# Mutating a nanobody against an Hpt domain protein

The target is an Hpt domain-containing protein from Cloacibacillus porcorum.

Target sequence: MGNAPLFEKMLCKFLTDQSFSEARKSFESCEWQSFMRNVHTLKGLSGNLSINVIYNTASQIVSLLRANDLEGAKALFPSLEEEYGAVSKAIGLAAEAD

Starting nanobody, numbered sequentially along the chain: QVQLQESGGGLVQAGGSLRLSCAASGNTSNILIMGWYRQAPGKERELVAGITARGSADYADSVKGRFTISRDNAKNTVYLQMNSLKPEDTAVYYCAVAKLILGRNTRLEIYWGQGTQVTVSS

Co-folded model of the target and the binder:
Amino acid sequence: MGNAPLFEKMLCKFLTDQSFSEARKSFESCEWQSFMRNVHTLKGLSGNLSINVIYNTASQIVSLLRANDLEGAKALFPSLEEEYGAVSKAIGLAAEAD
Amino acid sequence: QVQLQESGGGLVQAGGSLRLSCAASGNTSNILIMGWYRQAPGKERELVAGITARGSADYADSVKGRFTISRDNAKNTVYLQMNSLKPEDTAVYYCAVAKLILGRNTRLEIYWGQGTQVTVSS
Repeated sequence: MGNAPLFEKMLCKFLTDQSFSEARKSFESCEWQSFMRNVHTLKGLSGNLSINVIYNTASQIVSLLRANDLEGAKALFPSLEEEYGAVSKAIGLAAEAD
Repeated sequence: QVQLQESGGGLVQAGGSLRLSCAASGNTSNILIMGWYRQAPGKERELVAGITARGSADYADSVKGRFTISRDNAKNTVYLQMNSLKPEDTAVYYCAVAKLILGRNTRLEIYWGQGTQVTVSS
């Protein structure tokens, strides 16, 4: 509550990015090329902000998809969902605390 | 826990330059953004500049074109090059770091330096 709006403009870029929501839609629709593209975009965004937990999981998913290991990639997606949810909630709360 | 060590403030004539530095130490994992705020007497603290690990920077309108923020990730250090200084830039400058804390209660924490005085003589 005593914090100025800390880096709000920069943090909001993460919150408004659609890569995760589009990845989830693609996963549910079995659209694996679209899934890989969106996870790769989320990897890049997470790398830019040094959100290593998301970056590492997204990197593994992309690598498995490129190696035609679809089952391996599918097995990791729940971890990405959990990590993204926790991080986006944390960033959202910080952006609203001013 | 992150400790911030600021340096580079001081007294300078209008039109002059200063370079501020802030080194982060301790647990520096998951630092998302490093940057600078300032607070002049009787005014609210305001963002001066912020920068991500990959170099995407944002600036207050009042300093664009005069100040440049940069970051050395290997040293966990952020710099603010302040050129063409004006008396209106006189303030305490605070280093600020946004760090993501992962765990059962994932949260974003903000760390502040002690502040360094910049005084631009009229």

Every structure and outcome here comes from a computer prediction, not from a lab measurement.

1. What happens when the nanobody takes L32V in CDR1 and R54W in CDR2? Its L32 rests against target I51, and its R54 against target G47 and N48. The mutant ranks far worse, and the starting design remains the baseline. No reliable binding arrangement emerges, so the cause cannot be traced to either mutation.

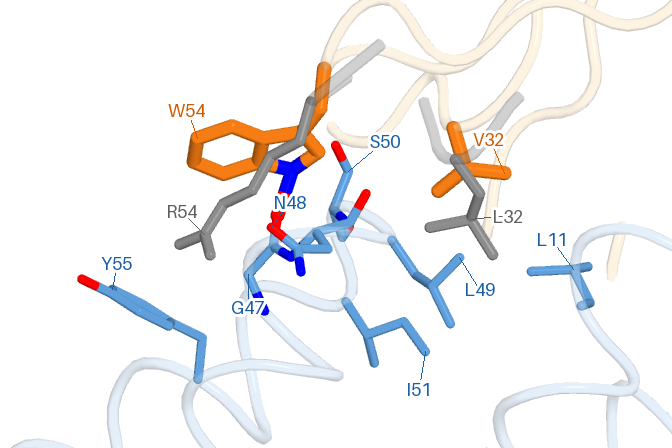
L32V and R54W, with old side chains in gray, new ones in orange, and target residues, including G47, N48 and I51, in blue. In every panel, a dashed line is a polar contact in that particular model; the description keeps to bonds found in a majority of the models.

2. How do G50A and S56P fare in CDR2? G50 grazes target F7 and M10, while S56 skims target M10 and N48. The rank holds about level, and neither is kept. The alanine's methyl group meets F7 and M10, but binder Y37 loses its hydrogen bond to the target P5 backbone, so gains and losses may cancel.

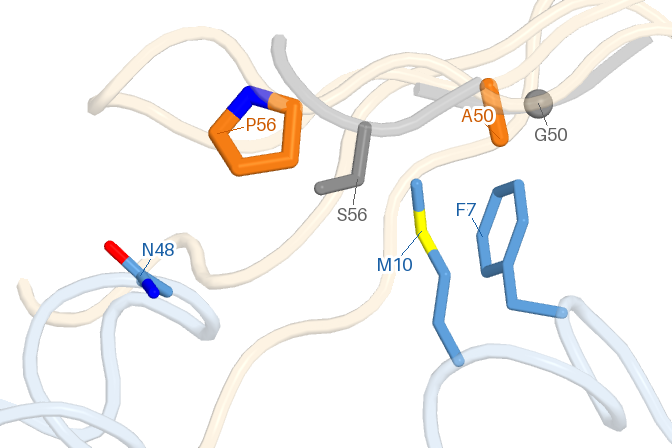
G50A and S56P near target F7, M10 and N48.

3. What about G35K in CDR1 with L100F in CDR3? G35 lies at the edge of target F7, and L100 contacts target V87. The calculation strongly disfavors the pair and cannot place the nanobody with confidence. A long, charged lysine may not fit beside the F7 ring, though L100F could also be responsible.

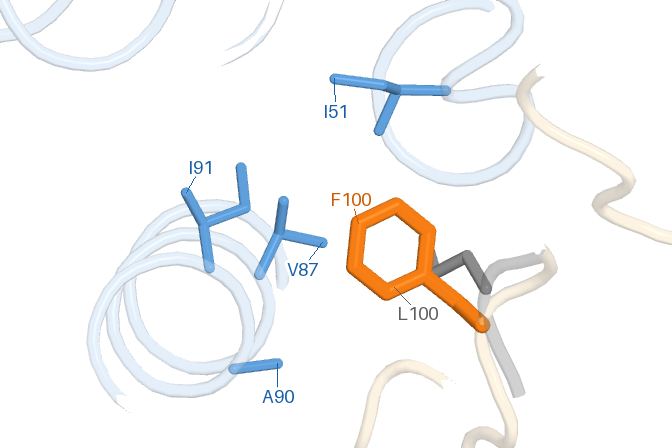
L100F among target I51, V87, A90 and I91.

4. Do L32M and I33L change anything in CDR1? L32 touches target I51, and I33 sits against target F7, M10 and L11. Computed binding is about the same, so the baseline stands. Methionine also reaches target L49, and leucine preserves the isoleucine's contacts, suggesting that this surface accepts similar hydrophobic side chains.

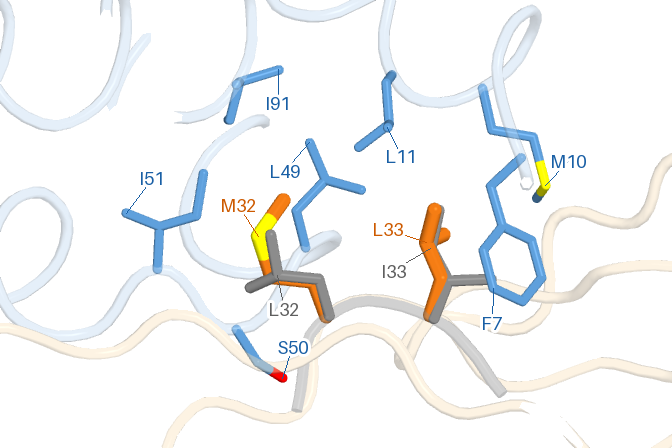
L32M and I33L with target F7, M10, L11, L49 and I51.

5. What does L32W do to the design? It puts a large aromatic ring in place of the leucine beside target I51. This mutant is predicted to bind worse and is set aside. The tryptophan touches target L11, S50, I51 and I91 and hydrogen bonds to the target L49 backbone. However, binder I33 leaves target L11, and binder D58 loses its salt bridge to target K9, so making room for the ring may unsettle other contacts.

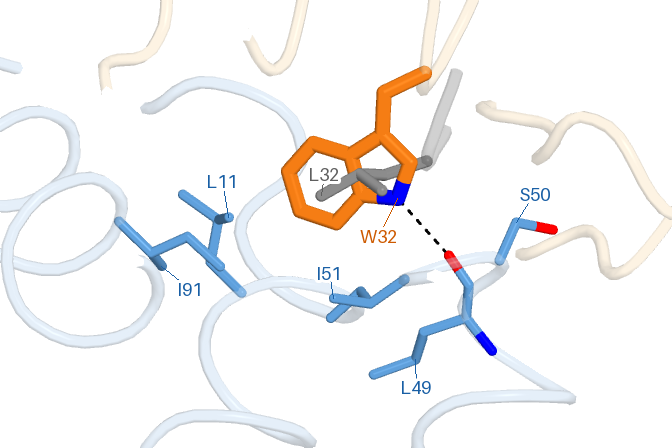
L32W among target L11, L49, S50, I51 and I91.

6. What follows from adding charges with M34R in CDR1 and T106E in CDR3? M34 only brushes target F7, while T106 lies against target A86 and V87. The ranking hardly moves, and the baseline is unchanged. The arginine finds no lasting partner on the target. The glutamate touches target A86 and A90 and forms a salt bridge with K89, which may be too exposed to water to add much.

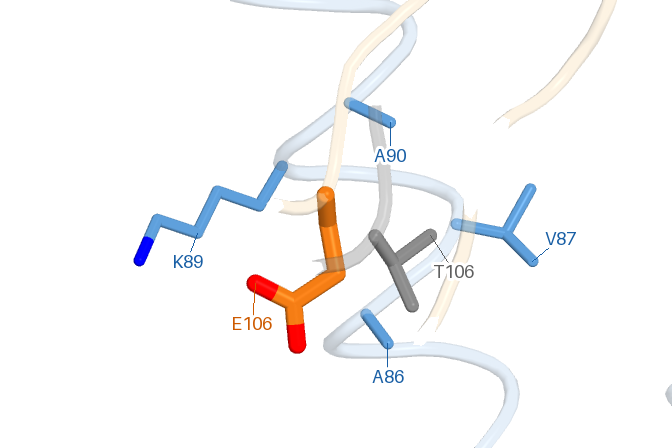
T106E near target A86, V87, K89 and A90.

7. How does L32W do alongside T52F in CDR2? L32 contacts target I51, while T52 touches target L49 and hydrogen bonds to N48. The pair is predicted to bind better and becomes the baseline. W32 makes the same contacts as in mutant 5, F52 lies across target M10 and L49, and the binder R54 backbone gains a hydrogen bond to target S50. Since W32 alone ranks worse, T52F makes the difference in this background, probably by covering hydrophobic surface more fully than threonine can.

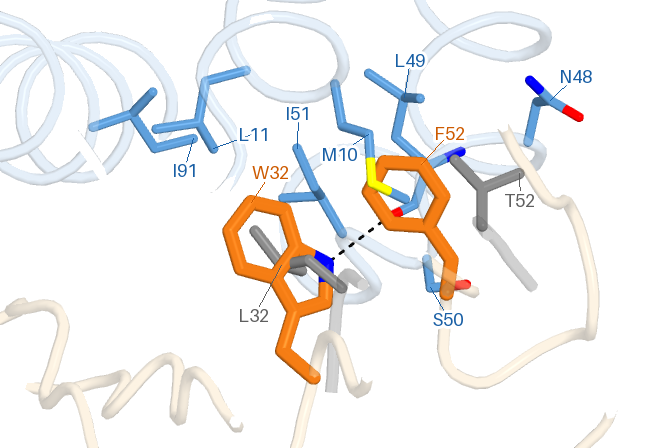
L32W and T52F with target M10, L11, N48, L49, S50 and I51.

8. Does lengthening a CDR2 acid with D58E matter? In this baseline, D58 touches target M10 and forms a salt bridge with target K13. The two designs are about even by the score, and aspartate stays. Glutamate retains both interactions and also leans against K13, so either acid seems to serve.

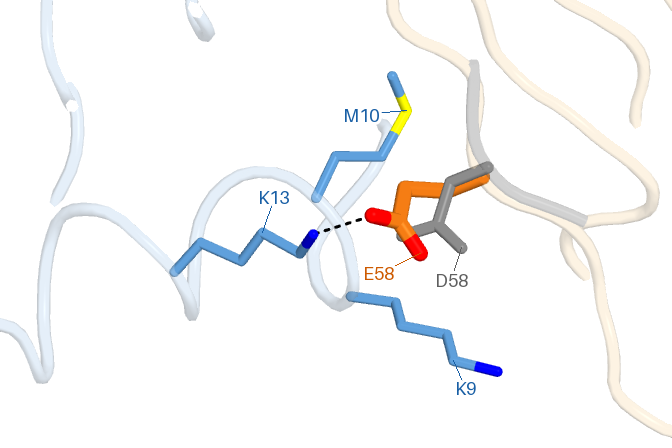
D58E beside target K9, M10 and K13.

9. What about Y59H, next door in CDR2? Y59 hydrogen bonds to target K9 through its own backbone. The calculation shows no real preference, so tyrosine remains. Histidine makes only glancing contact with K9, which suggests the hydrogen bond contributes little.

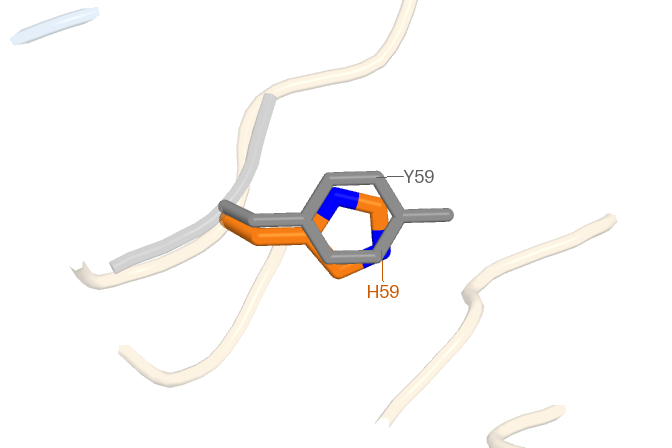
Y59H, with no target residue close enough to be drawn.

10. How does T106L play out in CDR3? T106 now rests on target A86. Computed binding goes down, and threonine is retained. Leucine touches both A86 and V87 of the target, so the contacts do not explain the drop.

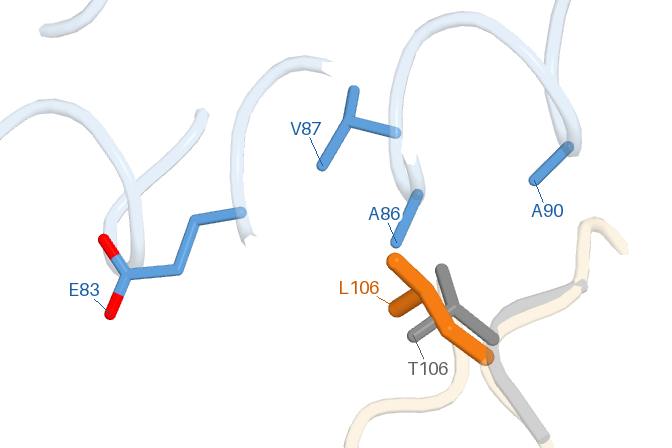
T106L near target E83, A86, V87 and A90.

11. What do G35R in CDR1 and Y59R in CDR2 do together? G35 just reaches target F7, and the Y59 backbone bonds to target K9. The mutant is far inferior by the score, with no trustworthy complex to inspect. As in mutant 3, a long, positive side chain may crowd F7, although neither mutant tests position 35 alone.

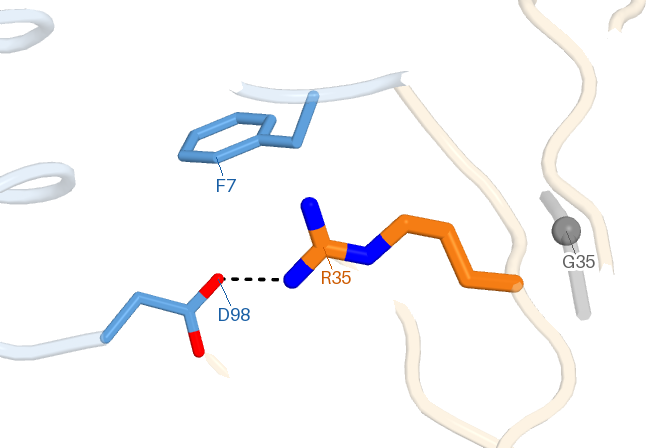
G35R with target F7 and D98.

12. What comes of enlarging a CDR3 side chain with A98L? A98 sits against target F7. The calculation favors this mutant, and L98 joins the baseline. Leucine keeps the F7 contact, while binder S56 loses a hydrogen bond to target N48. The larger aliphatic group probably fills the space beside the ring more snugly.

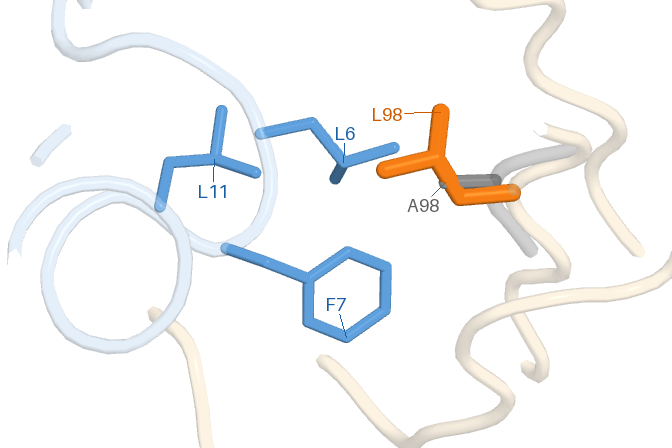
A98L next to target L6, F7 and L11.

13. Where do L102I and L108T, both in CDR3, leave the design? L102 touches target V53, and L108 touches target I91 and A94. The mutant ranks better, and both mutations are carried forward. I102 stays on V53, T108 keeps only A94, and binder L98 now also reaches target L6. The loop may settle more comfortably, but neither mutation can be credited separately.

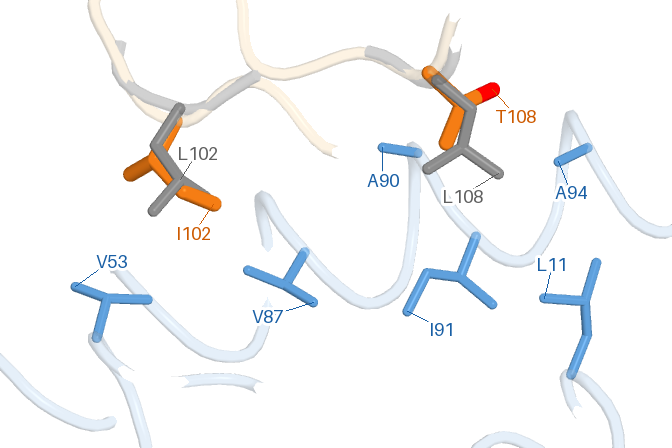
L102I and L108T with target V53, I91 and A94 among the residues drawn.

14. What is the effect of F52S in CDR2? F52 spans target M10 and L49. Computed binding falls sharply, and phenylalanine stays. Serine hydrogen bonds to target S50 but gives up the ring's contacts. A small polar group apparently cannot replace that hydrophobic cover, in keeping with the comparison of threonine and phenylalanine in mutants 5 and 7.

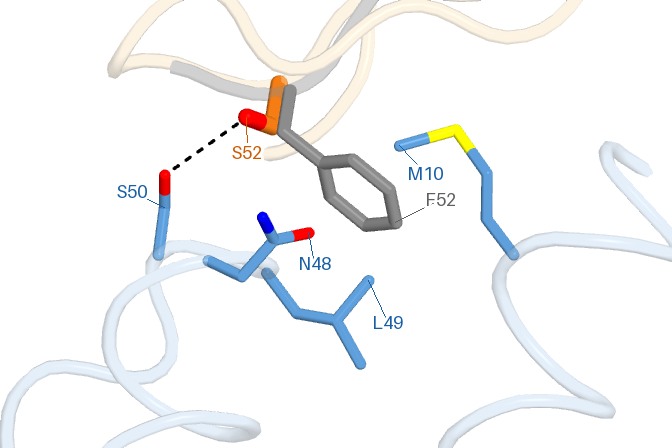
F52S near target M10, N48, L49 and S50.

15. How do G50E in CDR2 and L100I in CDR3 compare with the baseline? G50 lightly contacts target F7 and M10, and L100 now rests against target I51. The pair ranks far worse and yields no dependable placement. Burying an acid against hydrophobic residues is a plausible cost, but the isoleucine may contribute too.

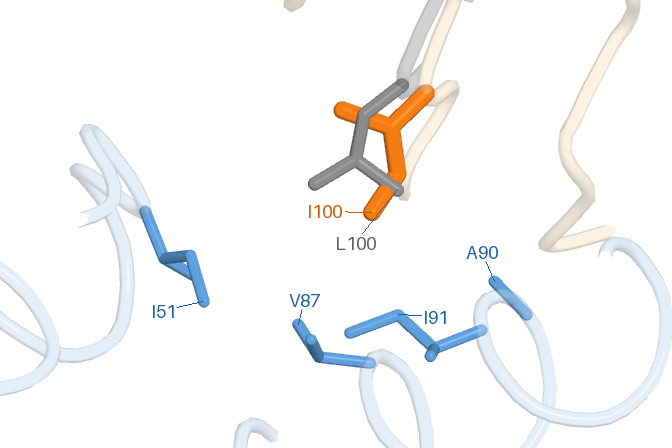
L100I among target I51, V87, A90 and I91.

16. And G50S in CDR2 with L98F in CDR3? G50 skirts target F7 and M10, while L98 fits against target L6 and F7. This mutant is predicted to bind much worse and is dropped. F98 keeps the leucine's partners, and the serine only brushes F7. Binder Y37 loses both its packing and its hydrogen bond with F7, and binder I33 leaves target M10. Either larger side chain could be pushing its neighbors out of position.

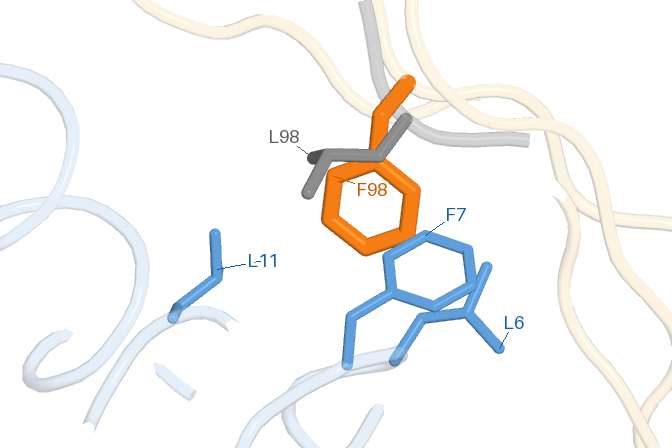
L98F beside target L6, F7 and L11.

17. What happens with L100I and R107S in CDR3? L100 contacts target I51, and R107 scarcely reaches target A90. The pair is heavily disfavored by the calculation, so the baseline holds. I100 moves to A90, S107 grazes target L93, and binder I102 trades target V53 for A86 and V87, suggesting a shifted loop. Isoleucine's branching near the backbone is a suspect here and in mutant 15, though L100I is never tested alone.

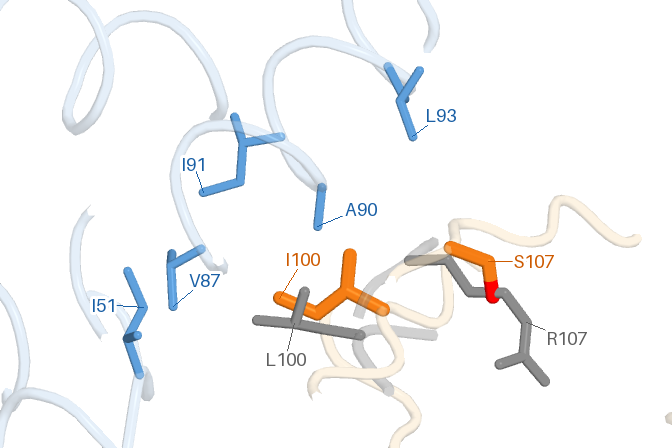
L100I and R107S with target I51, V87, A90, I91 and L93.

The best design overall is mutant 13, which carries L32W, T52F, A98L, L102I and L108T. It ranks far better than the start, and its interface is predicted with confidence.

Final sequence: QVQLQESGGGLVQAGGSLRLSCAASGNTSNIWIMGWYRQAPGKERELVAGIFARGSADYADSVKGRFTISRDNAKNTVYLQMNSLKPEDTAVYYCAVLKLIIGRNTRTEIYWGQGTQVTVSS

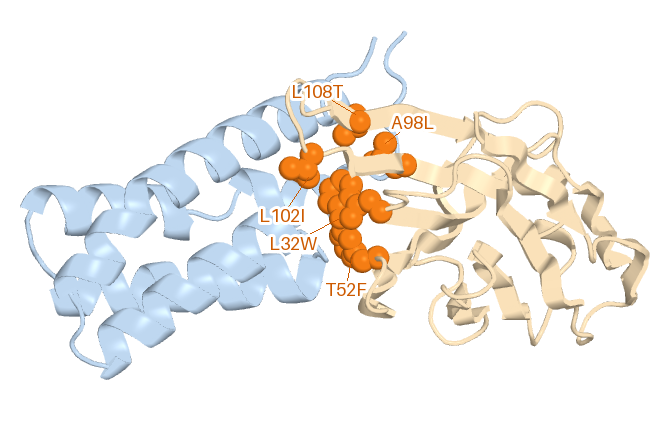
The whole final complex, with the target in pale blue, the nanobody in pale orange, and side chains that differ from the start as orange spheres.

The predictions favor a closely fitted hydrophobic surface around target L6, F7 and M10. Binder I33, A96, L98 and I110 supply it together with framework Y37, L47 and W112, and Y37 also hydrogen bonds to the F7 backbone. The clearest preferences are for leucine over alanine at binder position 98, and for phenylalanine over a small polar residue at 52, where it covers target M10 and L49. Binder W32 reaches target L11, I51 and I91, but is favored only in designs that also have F52.

Toward the edges, the best design sets the aliphatic binder residues L100 and I102 against target I51 and V53, with threonines at 106 and 108 along the target helix from A86 to A94. Either acid suits binder position 58, near target K9 and K13.

The predictions argue against serine at binder position 52 and leucine at 106. With less certainty, because these mutations come in pairs, they also discourage charged side chains at 35 or 50, phenylalanine at 98, replacing L100, and combining L32V with R54W. Extra contacts alone are a poor guide: a new side chain also has to suit the fit of the residues around it.